The target is a polymerase beta nucleotidyltransferase domain-containing protein from Thiotrichales.

Target sequence: MMNTETILTQLKQFKQQYAQQYHLKSLGIFGSHARHQATSSSDIDIFFETDTPNLLTTARLQQELTELLHCRVDLIRLRPSMNPKLKAHIISEAIYV

Starting antibody Fv, numbered sequentially along each chain: VH: EVQLVQSGAEVKKPGASVKVSCKASGYTFTNPIIHWVRQAPGQGLEWMGRIFFVDGYTNYAQKFQGRVTMTRDTSISTAYMELSRLRSDDTAVYYCARKLLAYWGQGTLVTVSS VL: QSVLTQPPSVSEAPRQRVTISCSGSSSNIGSGSVHWYQQLPGKAPKLLIYYNNNRQAGVSDRFSGSKSGTSASLAISGLQSEDEADYYCAARVPSTRTWVFGGGTKLTVL

Co-folded model of the target and the binder:
């Protein structure tokens, strides 16, 4: 299992190389990996922002990130209209790359 | 644990096509990306392409562009690789793989001979 | 011709250390990461090292990897006879969204 530092390094490289392709304004982690509490069975919780939301693009992004991180990825788009408790939770733990 | 099980060996003549299948079994909530890699006898590994299960999007190595077609059937968790206009130097073991090429199928020998 | 260059073979005595090199370019190793695979005779390849220096689950800590610029190395310490295999490096090519392999290195434990 990758540690948080490796996850962030790979996500930073991914954003640099593919942000235009996936229309990424932001990319980062939250959840157990961001809190340094992840176990070998933990999913990686990832958030992103985009000005051009698209379900197919999001589905491809999830698949690509799952391959990239060698682990199951829970991908969430941050948006103004989301549950405000969930948004506040993500932001409170967020590590942006 | 995810297993990749491939179709059986095939013998083809030059000019024919071959279609190899790769069935994913086990726990797979996420739609995978399936890669195809071949290895000619006594030779190294050669990446051919990949397919996204979610929508069938593909990336092919330039060498195979125009001869290879990768497809999938999500209802049976199966990927397919079809190689056309076969030549004797296409004789190889064809593998499917996933997750940074960490999980590999058992390989499918395709022999092209006249 | 393989895109990534590896020595065709290396050999070393049991219990010793060996390194296997992998040379690429700015378009592959230089802009990304390297992964390493072991292939025993008649078997499918097995992932050993991913992202330069991360061991896959179940891989012995005798295996380690490193990267510098456009080159990478796999090191195997405490060599054992079961380490005799072919070893391949691989890298992504971000600009074409493809993968490339090295030509492979046959390791012999003498």
């Amino acid at each position: 299992m990758m540690n948080t530092e490796t996850i962030l390094t790979q996500l930073k490289q991914f954003k640099q190389q593919y942000a235009q392709q996936y229309h990424l304004k932001s990319l980062g982690i939250f959840g157990s990996h961001a809190r340094h509490q992840a176990t070998s069975s933990s999913d990686i919780d990832i958030f992103f922002e985009t000005d051009t939301p698209n379900l197919l693009t999001t589905a491809r992004l999830q698949q690509e990130l799952t391959e990239l991180l060698h682990c199951r990825v829970d991908l969430i788009r941050l948006r103004p209209s989301m549950n405000p408790k969930l948004k506040a939770h993500i932001i409170s733990e967020a590590i942006y790359v | 644990e995810v297993q990749l099980v491939q179709s059986g060996a095939e013998v083809k003549k030059p000019g024919a096509s071959v279609k190899v299948s790769c069935k994913a079994s086990g726990y797979t909530f996420t739609n995978p990306i399936i890669h195809w890699v071949r290895q000619a006898p006594g030779q190294g590994l050669e990446w051919m392409g990949r397919i996204f299960f979610v929508d069938g999007y593909t990336n092919y190595a330039q060498k195979f562009q125009g001869r290879v077609t990768m497809t999938r059937d999500t209802s049976i968790s199966t990927a397919y690789m079809e190689l056309s206009r076969l030549r004797s130097d296409d004789t190889a073991v064809y593998y499917c793989a996933r997750k940074l090429l960490a999980y590999w199928g058992q390989g499918t020998l395709v022999t092209v001979s006249s | 011709q393989s895109v990534l260059t590896q020595p065709p073979s290396v050999s070393e005595a049991p219990r010793q250390r060996v390194t296997i090199s992998c040379s690429g370019s700015s378009s592959n190793i230089g802009s990304g990461s390297v992964h390493w695979y072991q292939q025993l005779p008649g078997k499918a390849p097995k992932l050993l090292i991913y992202y330069n220096n991360n061991r896959q689950a179940g891989v012995s800590d005798r295996f380690s990897g490193s990267k510098s610029g456009t080159s990478a190395s796999l090191a195997i310490s405490g060599l054992q006879s079961e380490d005799e295999a072919d070893y391949y490096c691989a890298a992504r090519v971000p600009s074409t969204r493809t993968w490339v392999f090295g030509g492979g290195t046959k390791l012999t434990v003498l």

All structures and binding outcomes here are computed predictions, not measurements.

The first mutant has heavy-chain tyrosine in place of Phe52, aspartate in place of Val54, phenylalanine in place of Tyr57 and proline in place of Leu100. Together the original residues cover target Ala59, Arg60, Gln63, Glu64 and His70. The predicted effect is highly unfavorable for binding. No reliable bound structure emerges, so the cause stays open.

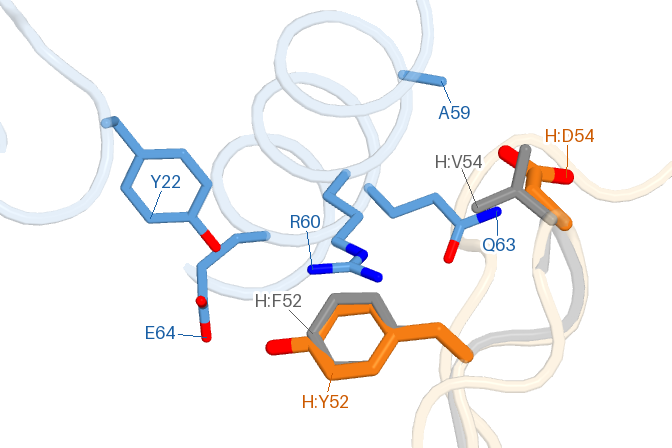
Heavy-chain Tyr52 and Asp54 (orange) replace Phe52 and Val54 (gray), overlaid on the parent pose beside target Arg60, Gln63 and Glu64 (blue). The close-ups each come from a single predicted structure, whose polar contacts are dashed; the text goes by what most predictions agree on, which may be fewer bonds.

Next comes methionine in place of heavy-chain Phe53, which only grazes target Gln63. The likely effect is that modelled binding gets neither stronger nor weaker. Methionine also only grazes Gln63, suggesting that neither side chain contributes much.

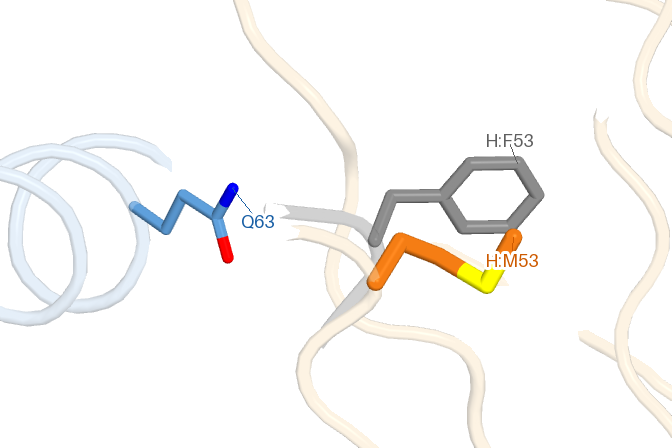
Methionine in place of heavy-chain Phe53, beside target Gln63.

Consider arginine in place of heavy-chain Lys99, which rests against target His70. The model says this mutation strengthens the interface, and the mutant becomes the parent sequence. Arginine keeps the same contact. Its flat guanidinium group may suit the histidine ring, though the contacts alone do not explain the gain.

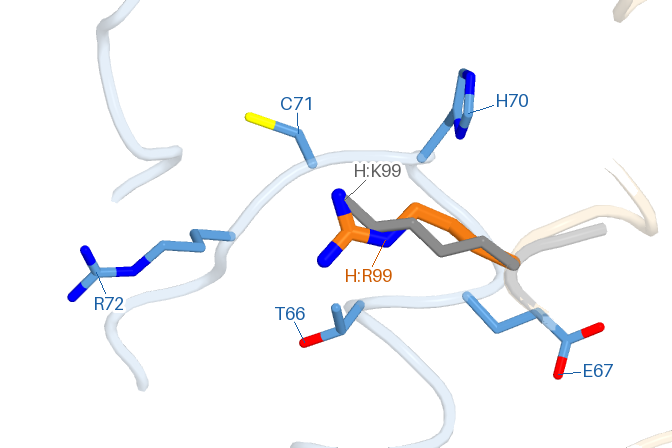
Arginine in place of heavy-chain Lys99, near target Glu67, His70 and Cys71.

The next mutant has heavy-chain tyrosine in place of Phe52 and tryptophan in place of Asp55, with light-chain tyrosine in place of Asn54 and valine in place of Arg97. Asp55 and Arg97 form salt bridges to target Arg60 and Glu64, respectively. The computed effect is strongly unfavorable for binding. Without a dependable pose, no single mutation can be blamed.

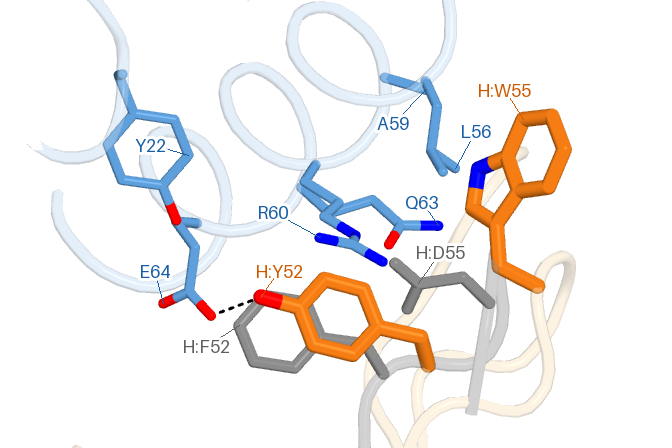
Heavy-chain mutations to Tyr52 and Trp55, near target Leu56, Arg60 and Glu64.

Now take glutamate in place of light-chain Gln56, which touches and hydrogen-bonds to target His70. Predicted binding stays about the same, and the mutation is not kept. Glutamate preserves both contacts, probably because it is similar in shape and also accepts hydrogen bonds.

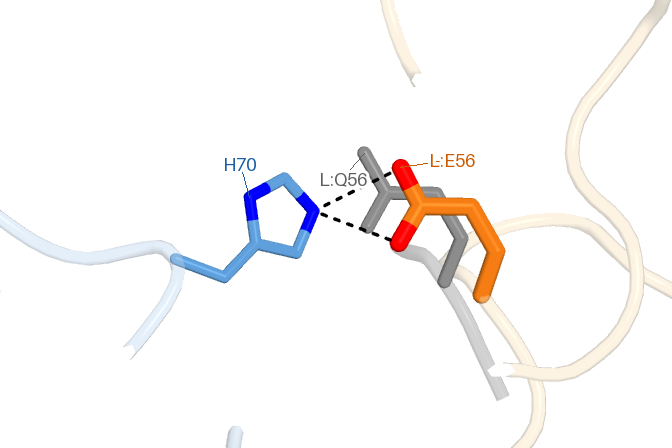
Glutamate in place of light-chain Gln56, beside target His70.

Another mutant has heavy-chain serine in place of both Asp55 and Arg99 and asparagine in place of Tyr57, plus leucine in place of light-chain Tyr51. The heavy-chain originals touch target Leu56, Arg60 and His70, while Tyr51 meets target Met2, Gln10 and Leu68. The model says the interface weakens greatly. It finds no trustworthy pose, perhaps because several contacting side chains shrink at once.

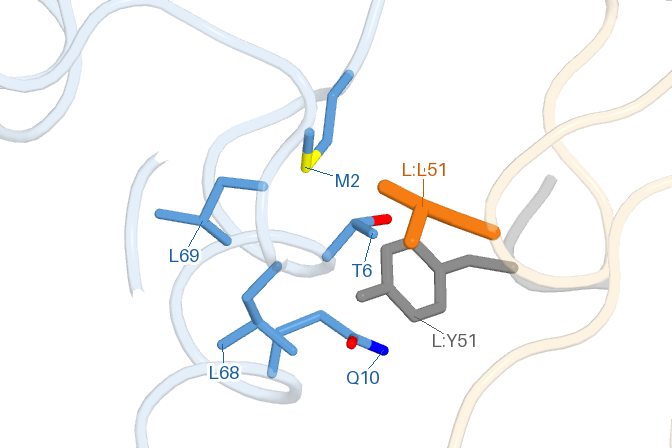
Leucine in place of light-chain Tyr51, near target Met2, Gln10 and Leu68.

Tyrosine in place of heavy-chain Phe52 now accompanies light-chain arginine in place of Gly32, alanine in place of Tyr50 and glutamine in place of Arg97. Tyr50 lies against target Met2 and His70, and Arg97 reaches target Tyr18, Gln21 and Glu64. The predicted effect is very unfavorable for binding. The new tyrosine and arginine hydrogen-bond to target Glu64 and Gln17, respectively, but the antibody shifts. Lost contacts at light-chain positions 50 and 97 may outweigh these bonds.

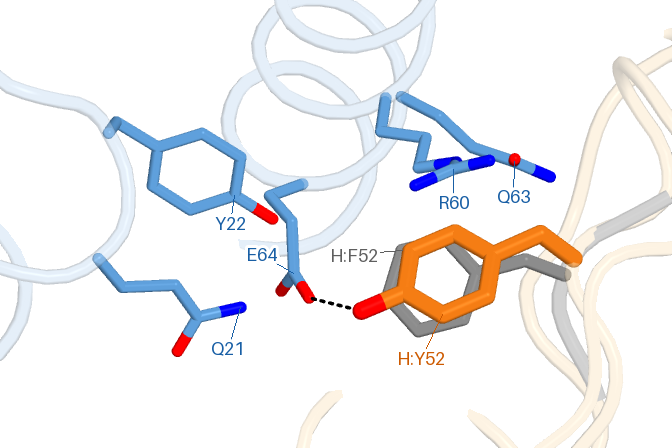
Tyrosine in place of heavy-chain Phe52, near target Arg60, Gln63 and Glu64.

Next are heavy-chain tyrosine in place of Asp55 and leucine in place of Ala102, with light-chain alanine in place of Pro94 and tyrosine in place of Arg97. Asp55 pairs with target Arg60, and the light-chain originals engage target Gln17, Tyr18, Gln21 and Glu64. Binding is expected to get much weaker. The modelled complex is too uncertain to show why.

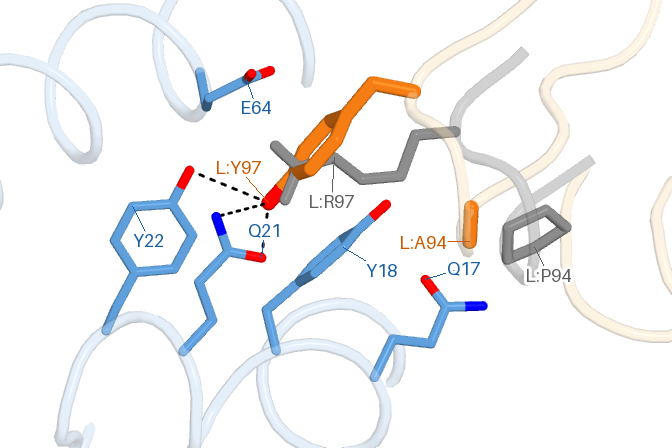
Light-chain mutations to Ala94 and Tyr97, near target Gln17, Tyr18 and Gln21.

Consider heavy-chain lysine in place of Arg50, methionine in place of Arg99 and valine in place of Leu100, with glutamine in place of light-chain Ser31. Arg50 forms a salt bridge to target Glu64, while Arg99 and Leu100 touch target His70. The model says these mutations weaken the interface. Methionine and valine still reach His70, but the shorter lysine loses the bridge, so positive charge alone may be insufficient.

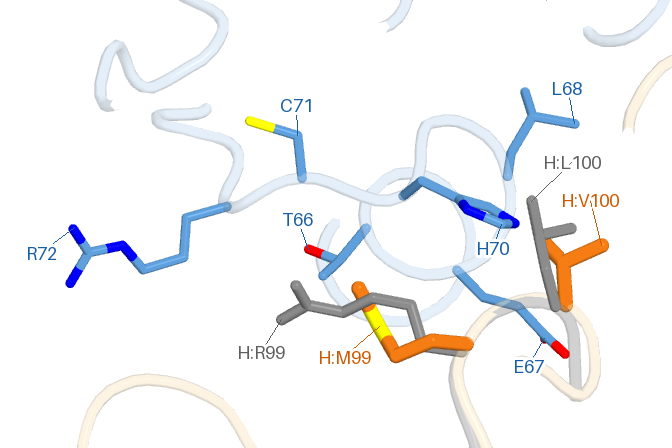
Heavy-chain mutations to Met99 and Val100, near target Thr66, Glu67 and His70.

The next mutant carries heavy-chain tyrosine in place of Phe52 and arginine in place of Val54, with light-chain alanine in place of Gln56 and serine in place of Arg97. The heavy-chain originals cover target Arg60 and Gln63, while Gln56 bonds to target His70 and Arg97 to target Gln21 and Glu64. The computed effect is unfavorable for binding. Tyrosine trades packing on Glu64 for a hydrogen bond, and the smaller light-chain residues lose their bonds. Either change could contribute.

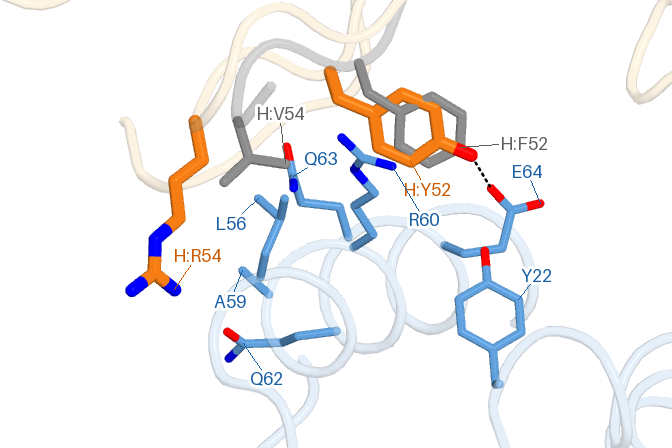
Heavy-chain mutations to Tyr52 and Arg54, near target Ala59, Gln63 and Glu64.

Now tryptophan in place of heavy-chain Asp55 joins light-chain glutamine in place of Gly32 and glycine in place of both Asn54 and Arg97. Only Asp55 and Arg97 make substantial contacts, including bridges to target Arg60 and Glu64. Predicted binding gets far weaker. No credible pose results, leaving tryptophan's bulk or the glycines' flexibility as guesses at the cause.

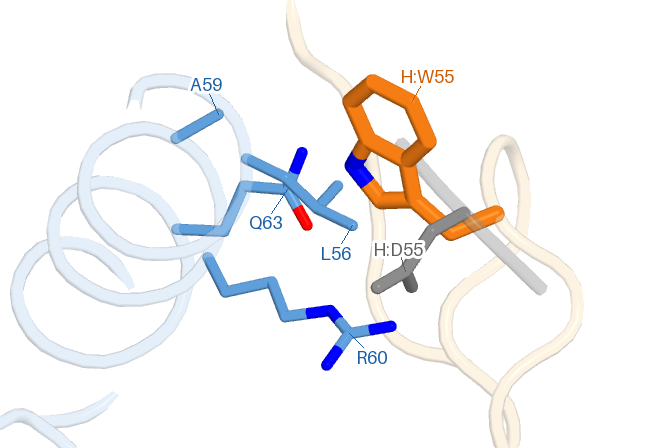
Tryptophan in place of heavy-chain Asp55, near target Leu56 and Arg60.

Take alanine in place of heavy-chain Pro32, with light-chain aspartate in place of Ser33, glutamate in place of Gln56 and glycine in place of Ser95. Gln56 holds target His70, while the others make little or no contact. The model says the interface strengthens, and all four mutations enter the parent sequence. Asp33 hydrogen-bonds to target Gln10, and the Gly95 backbone to target Gln17. Since Glu56 alone is neutral, these new bonds are a plausible explanation.

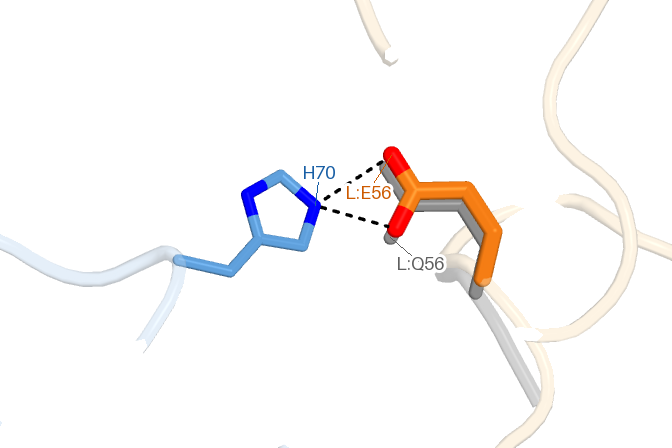
Glutamate in place of light-chain Gln56, beside target His70.

Next come heavy-chain glutamine in place of Asp55, glutamate in place of Tyr57 and lysine in place of Arg98, with valine in place of light-chain Tyr51. Asp55 and Tyr57 meet target Arg60, and Tyr51 bonds to the backbone of target Leu68. The predicted effect is unfavorable for binding. Glu57 takes over the Arg60 salt bridge, but valine neither reaches nor bonds to Leu68, a possible source of the loss.

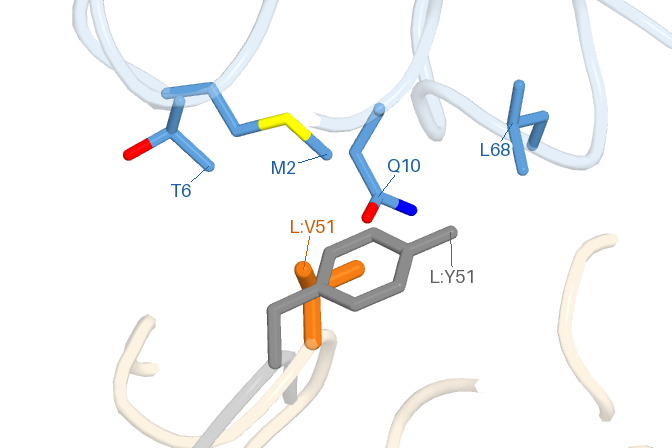
Valine in place of light-chain Tyr51, near target Met2, Gln10 and Leu68.

Another mutant has heavy-chain asparagine in place of Arg50 and glutamate in place of Phe52, with light-chain glutamine in place of both Glu56 and Gly95. The heavy-chain originals engage target Arg60, Gln63 and Glu64, and the light-chain pair target His70 and Gln17. Binding is expected to get much weaker. The Glu64 bridge and Gly95's bond disappear, and Glu52 sits near Glu64, where like charges probably repel.

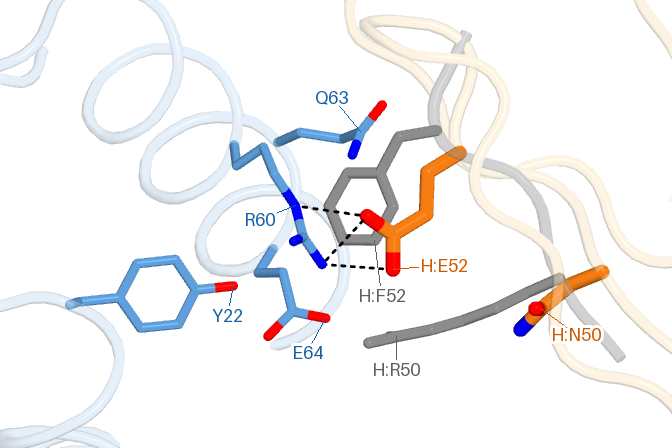
Heavy-chain mutations to Asn50 and Glu52, near target Arg60, Gln63 and Glu64.

Consider heavy-chain valine in place of Asn31 and leucine in place of Tyr103, with light-chain phenylalanine in place of Tyr50 and alanine in place of Arg92. Both tyrosines touch target His70, and Arg92 brushes target Tyr18 and Glu64. The model says the interface weakens. Phe50 keeps its packing, whereas Leu103 and Ala92 lose contact, making them likelier causes.

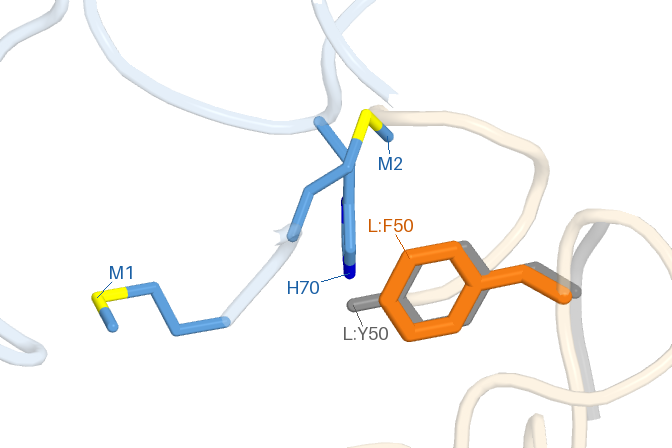
Phenylalanine in place of light-chain Tyr50, near target Met2 and His70.

A light-chain mutant has aspartate in place of Glu56, asparagine in place of Arg92, histidine in place of Thr96 and leucine in place of Trp99. Glu56 bonds to target His70 and Thr96 to target Tyr18, while the others touch lightly. The computed effect is highly unfavorable for binding. Aspartate keeps the hydrogen bond without the packing, and the other three disengage, suggesting that small losses accumulate.

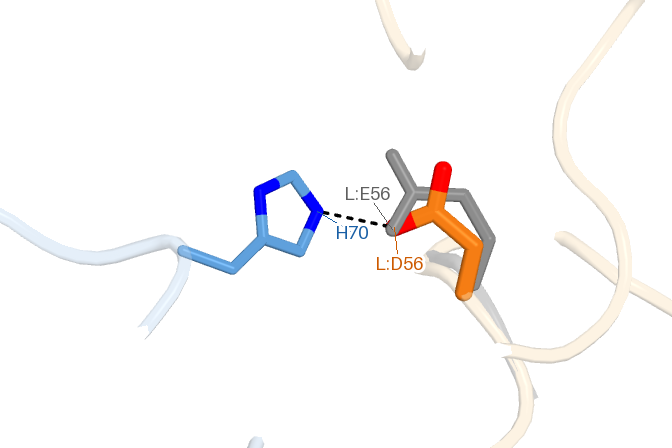
Aspartate in place of light-chain Glu56, beside target His70.

Now take heavy-chain glycine in place of Asp55 and phenylalanine in place of Tyr57, with light-chain alanine in place of Asn54 and phenylalanine in place of Arg97. The heavy-chain originals meet target Arg60, and Arg97 now bonds only to target Gln21. Predicted binding gets stronger, and this mutant becomes the parent sequence. Of the new residues, only Phe57 holds a contact, on Arg60. The gain may be indirect, since light-chain Arg92 now bridges to target Glu64 and the heavy-chain Val54 backbone bonds to target Gln63.

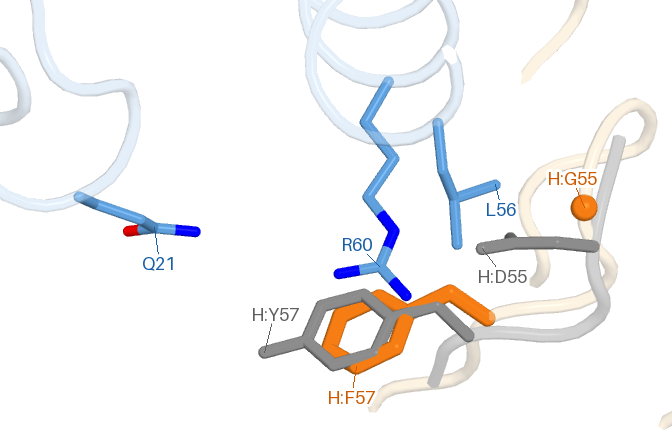
Heavy-chain mutations to Gly55 and Phe57, near target Leu56 and Arg60.

Isoleucine in place of heavy-chain Ala32 comes with light-chain proline in place of Tyr51, lysine in place of Arg92 and isoleucine in place of Val93. Tyr51 contacts target Met2, Gln10 and Leu68, and Arg92 holds target Tyr18 and Glu64. The model says the interface weakens sharply. Proline and lysine merely skim the target, and their lost bonds probably contribute.

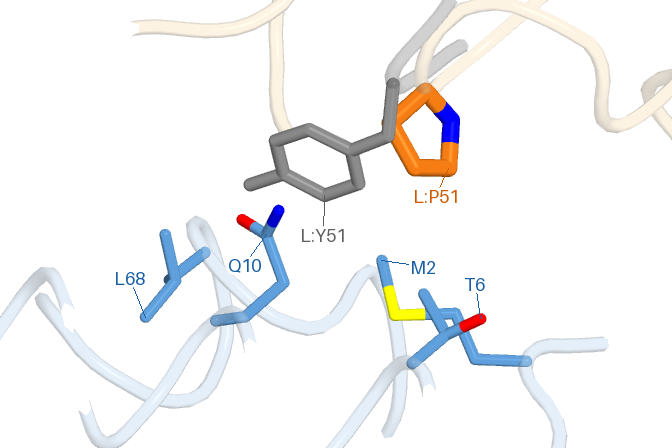
Proline in place of light-chain Tyr51, near target Met2, Gln10 and Leu68.

The best design carries heavy-chain Ala32, Gly55, Phe57 and Arg99 with light-chain Asp33, Ala54, Glu56, Gly95 and Phe97. It is predicted to bind far better than the starting antibody.

Final sequence: VH: EVQLVQSGAEVKKPGASVKVSCKASGYTFTNAIIHWVRQAPGQGLEWMGRIFFVGGFTNYAQKFQGRVTMTRDTSISTAYMELSRLRSDDTAVYYCARRLLAYWGQGTLVTVSS VL: QSVLTQPPSVSEAPRQRVTISCSGSSSNIGSGDVHWYQQLPGKAPKLLIYYNNAREAGVSDRFSGSKSGTSASLAISGLQSEDEADYYCAARVPGTFTWVFGGGTKLTVL

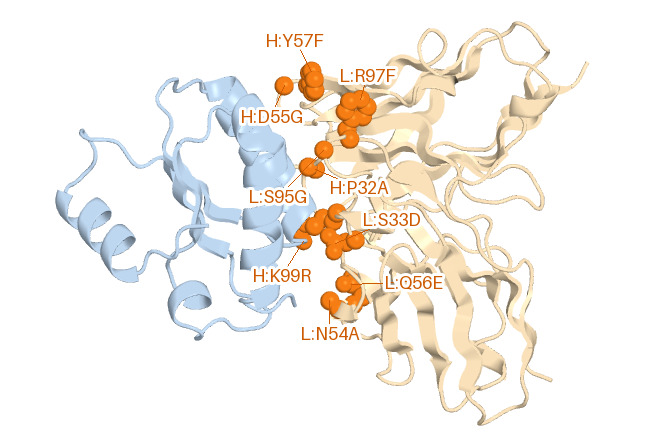
The final complex, with the target pale blue, the antibody pale orange and mutated side chains as orange spheres.

The predictions favor phenylalanines at heavy-chain 52 and 57 against the target helix bearing Arg60, and arginines at heavy-chain 50 and light-chain 92 opposite target Glu64. Target His70 suits long or aromatic neighbors: heavy-chain Arg99, Leu100 and Tyr103, and light-chain Tyr50 and Glu56. Light-chain Tyr51 offers both ring and hydroxyl to target Leu68. Hydrogen bonds also link heavy-chain His35 to target Glu67, light-chain Asp33 to target Gln10, and the light-chain Gly95 backbone to target Gln17 and Tyr18.

The predictions disfavor an acidic residue beside target Glu64, shorter replacements for the arginines facing it, tyrosine at heavy-chain 52, and loss of the rings at light-chain 50 and 51, though each warning rests on combined mutations. Not every salt bridge needs preserving, since the best design does without heavy-chain Asp55.